A glycine, the one residue with no side chain, lies partway along a helix in the site considered here, among a mix of hydrophobic and acidic neighbours. The target is a plasmid stabilization system protein from Planctomycetota, and the binder is a 69-residue minibinder.

Target sequence: MDYKLIWSPDALTDIEAIGDYISRDSAFYAESTVLKIYESPQSLVNFPKQGRVIPEIGNQNIRELFVFQYRIIYEIKCDEIHILTVIHGKRLLERDQI

Starting binder sequence: QQQQELTEEEEEEEEEEIVDEMMELFETAFEQFIEENGGPDDEFQREAFEKLKRLFRWILRFILRQAQQ

All structures and binding effects described here are computed predictions, not measurements. Each mutant is made from, and compared with, the baseline, meaning the best design so far. Mutations always refer to the binder.

The first mutant carries F62L, in the binder's second helix, and predicted binding is essentially unaffected. Leu62 rests against the target's Ala27 and Glu31, but the starting design has no reliable docking position, so there are no earlier contacts to compare. Phe62 stays.

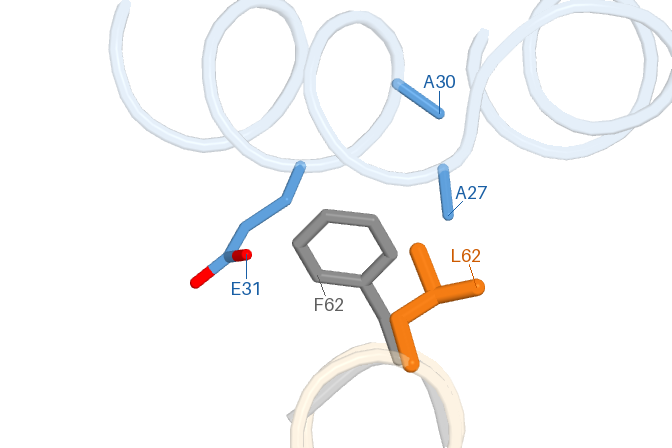
F62L near the target's Ala27, Ala30 and Glu31, with the old binder laid onto the new pose, the old side chain gray, the new one orange and target residues blue. Each close-up shows one of several predicted models, with close polar atoms joined by dashes; the description keeps to bonds found in a majority of the models.

The prediction for L55V, also in the second helix, places it above the baseline. Where the starting design had no settled pose, Val55 now nestles against the target's Leu12 and Ile15. A shorter, branched side chain may let the helix sit closer to this hydrophobic patch. L55V enters the baseline.

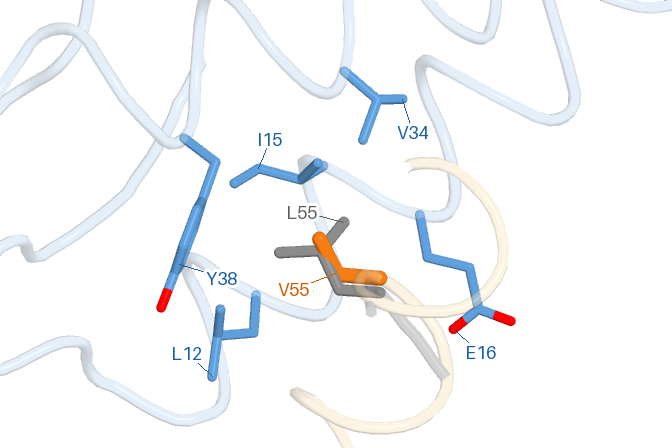
L55V with the target's Leu12, Ile15, Glu16, Val34 and Tyr38.

With F44Y, the target is expected to find the binder an unchanged partner. Phe44, early in the second helix, touches the target's Ser8 and Pro9, while tyrosine keeps only Pro9. The binder's Arg65 also leaves the target's Phe28. The added hydroxyl brings no apparent benefit, and Phe44 stays.

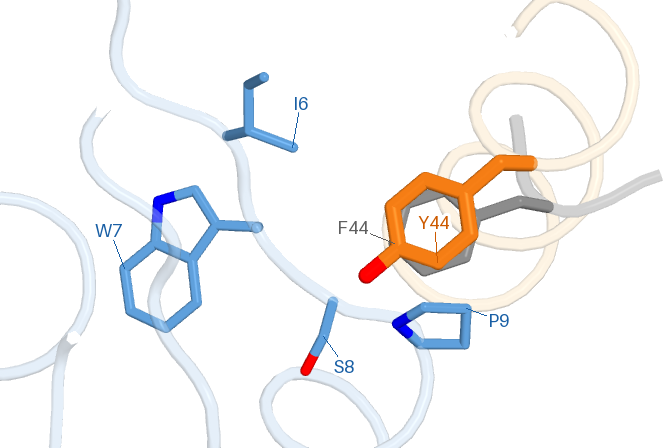
F44Y beside the target's Ile6, Trp7, Ser8 and Pro9.

Against the baseline, A48V is computed to be about equivalent. One turn further along the helix, alanine and valine both meet the target's Pro9. Elsewhere the binder's Phe44, Trp58 and Arg65 lose touch with the target's Ser8, Asp20 and Phe28 respectively, at little apparent cost. Ala48 is kept.

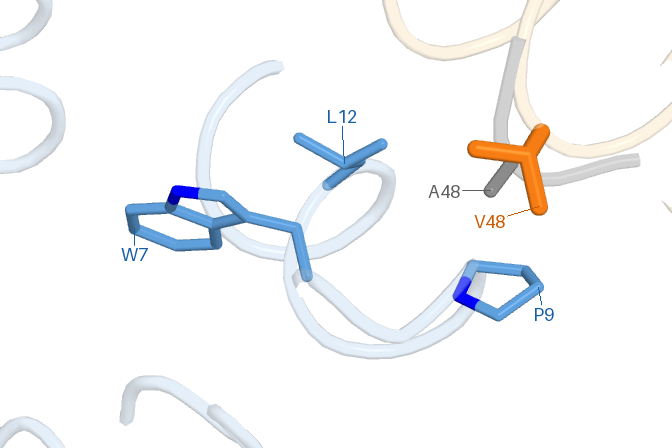
A48V with the target's Trp7, Pro9 and Leu12.

W58Y appears beneficial to binding in the model. Trp58, in the second helix, lies across the target's Gly19, Asp20, Ser23, Ala30, Glu31 and Val34. Tyrosine still covers Gly19, Ala30, Glu31 and Val34, and adds hydrogen bonds to the backbone of Gly19 and Asp20 and to the Asp20 side chain. The glycine probably leaves room for the ring and exposes backbone for the hydroxyl to reach. The binder's Val55 also gains the target's Tyr38, while its Phe44 and Ala48 slip off Ser8 and Pro9 respectively. W58Y is carried forward.

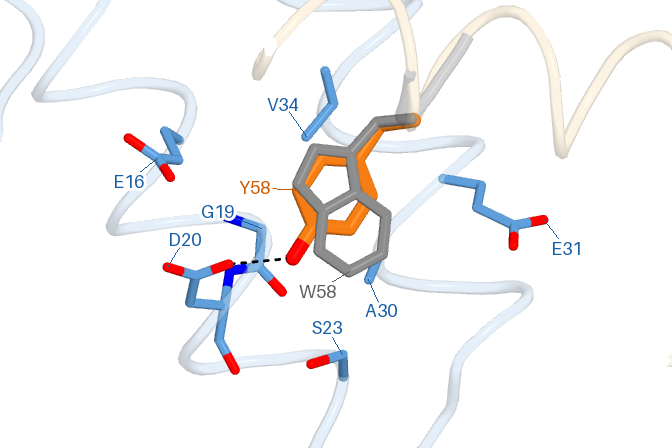
W58Y among the target's Gly19, Asp20, Ser23, Ala30, Glu31 and Val34.

The predicted outcome of D20Q is no real change in binding. The binder's own Asp20 is in its first helix, and neither it nor glutamine makes lasting contact with the target, so removing this charge seems to matter little. The aspartate stays.

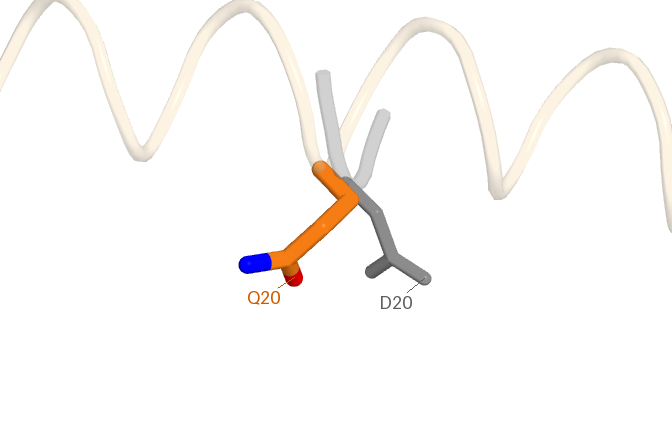
D20Q, with no target residue near enough to draw.

Next comes L52Y, which diminishes predicted binding. Leu52, in the second helix, touches the target's Leu12 and Tyr38; tyrosine keeps both and reaches Trp7 as well. The extra contact does not account for the loss, though a bulky ring with a polar tip may fit this hydrophobic spot less comfortably. Leu52 remains.

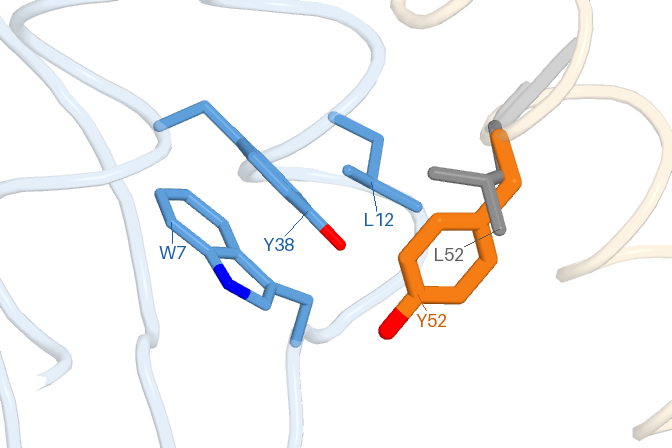
L52Y with the target's Trp7, Leu12 and Tyr38.

Modelling puts F62Y level with the baseline. Both rings lie on the target's Phe28, Glu31, Ser32 and Leu35, and the hydroxyl makes no new hydrogen bond to the target. The mutation is not adopted here.

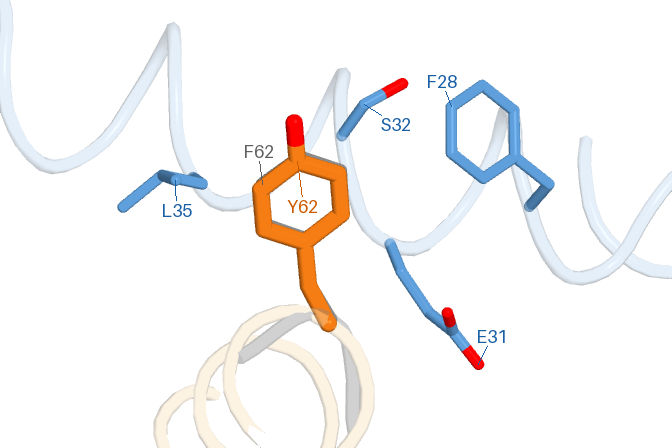
F62Y against the target's Phe28, Glu31, Ser32 and Leu35.

If F44L, R54H and V55Y are introduced together, the binder is predicted to be a far looser partner, and it no longer docks convincingly. In the baseline, Phe44 touches the target's Pro9, Arg54 forms a salt bridge with Glu16, and Val55 fits against Leu12, Ile15 and Tyr38. Histidine is shorter than arginine and mostly uncharged, and tyrosine may crowd the valine's site, but the blame cannot be assigned to one mutation. All three are discarded.

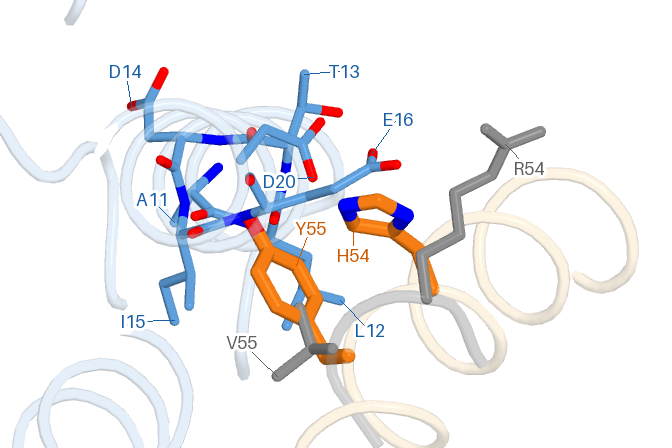
V55Y and R54H laid onto the earlier design's pose, near the target's Leu12, Ile15, Glu16 and Asp20.

Compared with the baseline, F62R comes out worse in the prediction. Arginine keeps phenylalanine's contacts with the target's Phe28, Glu31 and Leu35 and hydrogen-bonds to Ser32, but forms no salt bridge with Glu31. The binder's Val55 also loses the target's Tyr38. One polar bond apparently does not repay placing a charge on this partly hydrophobic surface. Phe62 stays.

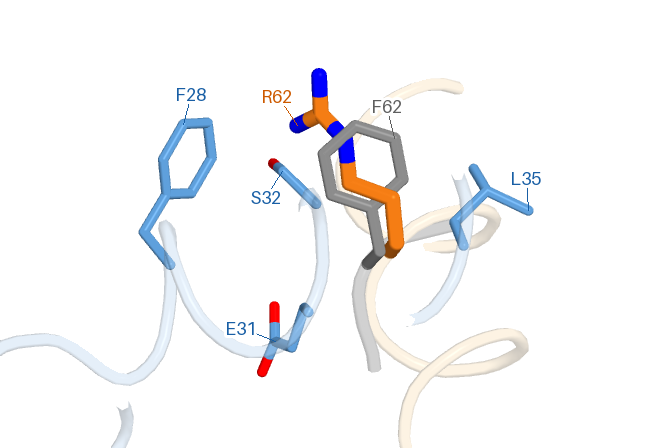
F62R with the target's Phe28, Glu31, Ser32 and Leu35.

R61E appears detrimental to modelled binding. Arg61, late in the second helix, lies against the target's Glu31. Glutamate keeps that contact but brings two negative charges together, and their repulsion is the likely cost. Arg61 is retained.

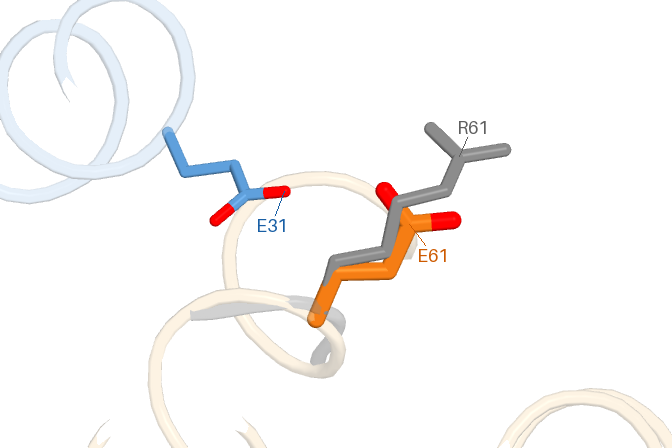
R61E next to the target's Glu31.

The computed result of Y58L is a large loss of binding. Leucine touches only the target's Val34, giving up the hydrogen bonds to Gly19 and Asp20 and the packing on Gly19, Ala30 and Glu31. The binder's Ile59 picks up the target's Val34, while Val55 loses Tyr38. Taken with the tryptophan comparison, this suggests that the site rewards both a flat ring and a well-placed hydroxyl. Tyr58 stays.

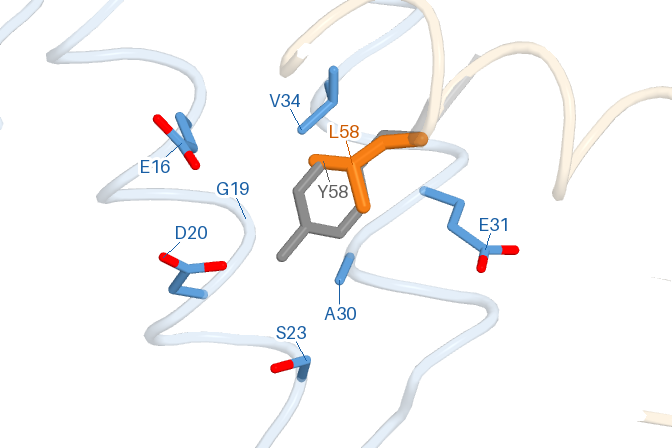
Y58L among the target's Gly19, Asp20, Ala30, Glu31 and Val34.

The next mutant, F26M, has enhanced predicted binding. Neither residue at this first-helix position makes steady contact with the target. In the second helix, Ile59 gains the target's Val34 and Val55 loses Tyr38. These contacts do not explain the gain, which might come from altered packing between the binder's own helices. F26M joins the baseline.

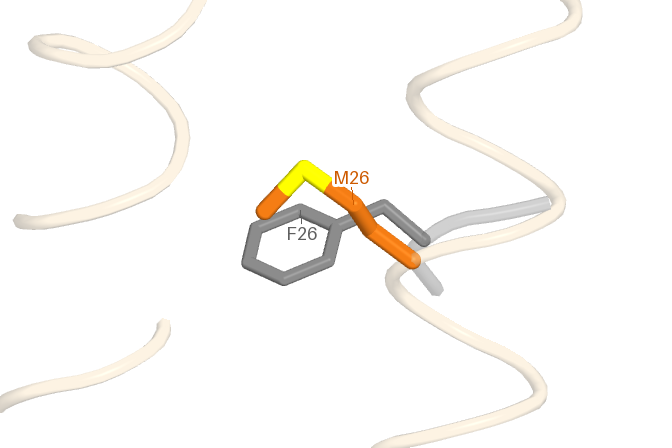
F26M, with no target residue within drawing range.

The calculation for I63F places it level with the baseline. Ile63, late in the second helix, has no persistent target contact, whereas the longer phenylalanine reaches the target's Leu35. That added hydrophobic contact seems insufficient by itself, and Ile63 is kept here.

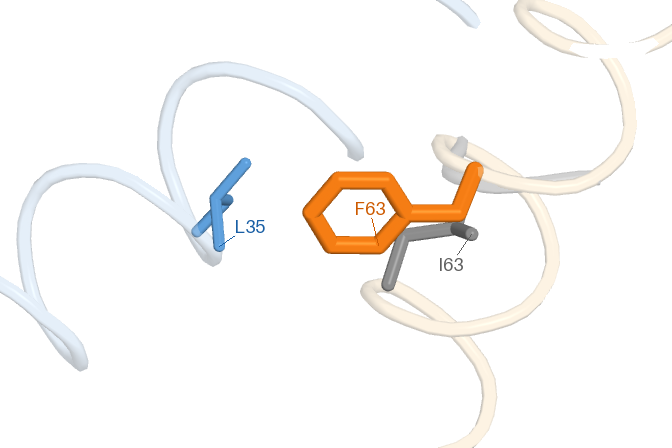
I63F beside the target's Leu35.

With Q32A, the binder is expected to hold the target about as tightly as before. Neither glutamine nor alanine at this first-helix position steadily engages the target, consistent with the lack of effect. Gln32 stays.

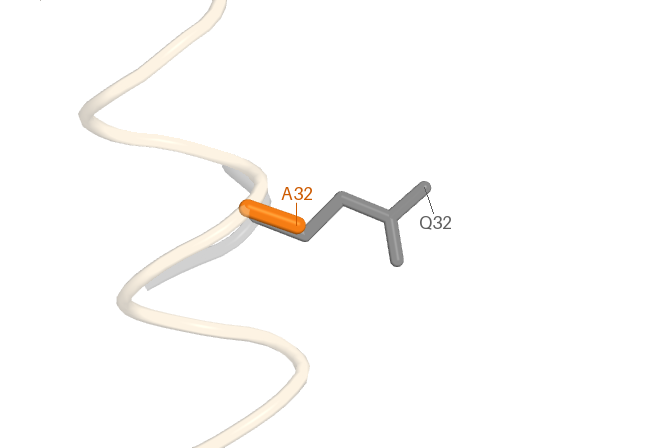
Q32A, with no target residue close enough to show.

The combination of A48V, K51R and V55K is predicted to be far worse than the baseline, and leaves no dependable pose. In the baseline, Ala48 touches the target's Pro9, Lys51 lies along Pro9 and Leu12, and Val55 meets Leu12 and Ile15. A48V was tolerated in an earlier background, and K51R preserves charge. Forcing a lysine into the hydrophobic site at position 55 is therefore a plausible cause, though it is not tested alone. None is kept.

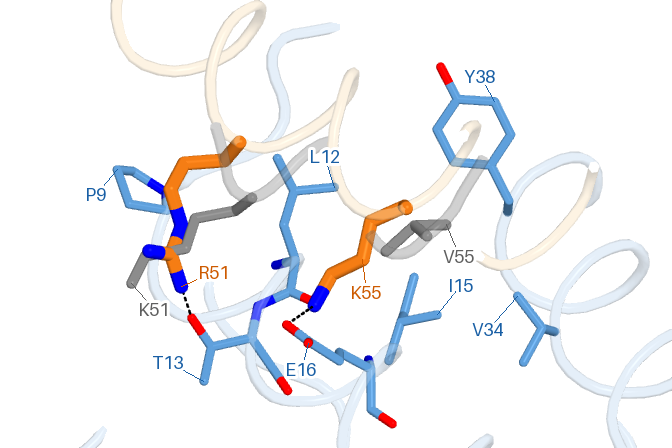
V55K and K51R near the target's Pro9, Leu12, Ile15, Val34 and Tyr38.

Together, F56M, F62Y and I63F appear beneficial to predicted binding. Phe56, in the second helix, leans on the target's Tyr38, which methionine only grazes, and the binder's Val55 regains Tyr38. Tyr62 keeps the contacts with the target's Phe28, Glu31, Ser32 and Leu35, and Phe63 adds one with Leu35. F62Y and I63F each made little difference singly, and F56M is not tested alone, so the credit belongs to the set. All three are carried forward.

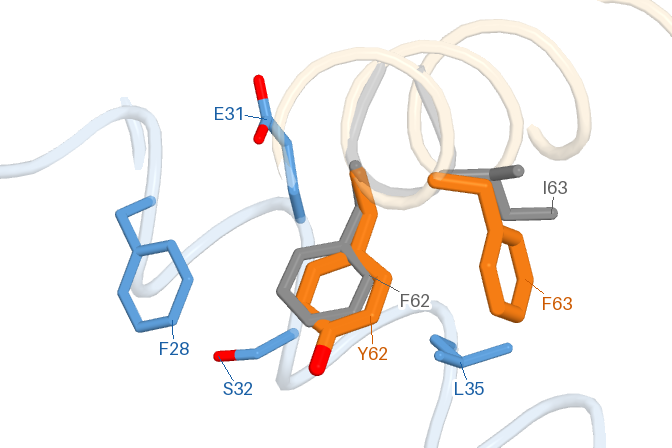
F62Y and I63F with the target's Phe28, Glu31, Ser32 and Leu35.

On this baseline, the modelled outcome of F44Y is no real change in binding. Phe44 now touches the target's Ile6 and Pro9, and tyrosine again keeps only Pro9. Either ring seems acceptable at this end of the interface, and Phe44 stays.

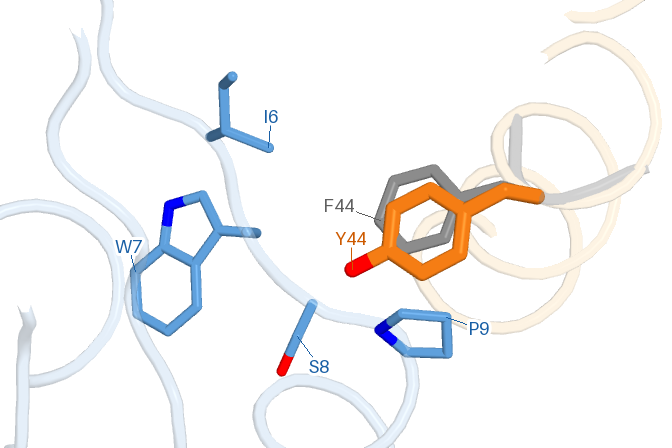
F44Y near the target's Ile6, Trp7, Ser8 and Pro9.

The best design overall carries F26M, L55V, F56M, W58Y, F62Y and I63F. It is predicted to bind far better than the starting design, with a confidently modelled interface.

Final binder sequence: QQQQELTEEEEEEEEEEIVDEMMELMETAFEQFIEENGGPDDEFQREAFEKLKRVMRYILRYFLRQAQQ

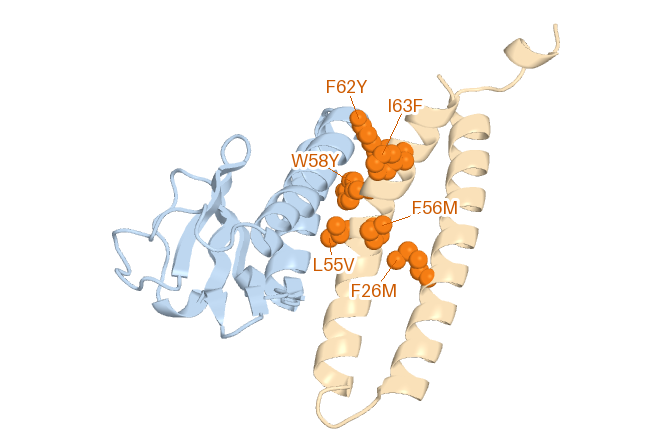
The final complex, with the target pale blue, the binder pale orange and side chains that differ from the start as orange spheres.

For this target, the predictions favor an interface carried by the binder's second helix. At its centre they favor tyrosine at position 58, with its ring over the target's Gly19, Ala30 and Val34 and hydrogen bonds to Gly19 and Asp20. Beside it, compact hydrophobic residues suit the target's Leu12, Ile15, Val34 and Tyr38: valine at 55 and leucine at 52, supported by Ile59.

At one end, the binder's Phe44, Glu47, Ala48 and Lys51 surround the target's Pro9, with some latitude at 44 and 48. At the other, aromatic rings at 62 and 63 cover the target's Leu35. Positive side chains complement the acidic residues, with the binder's Arg54 pairing with the target's Glu16, and Arg61 and Arg65 meeting Glu31. Methionine at 26 is favored despite making no steady target contact.

The predictions disfavor leucine at 58, tyrosine at 52, arginine at 62 and a negative charge at 61. Bulky or charged residues at 55 are also best avoided, although that evidence comes only from combined mutants.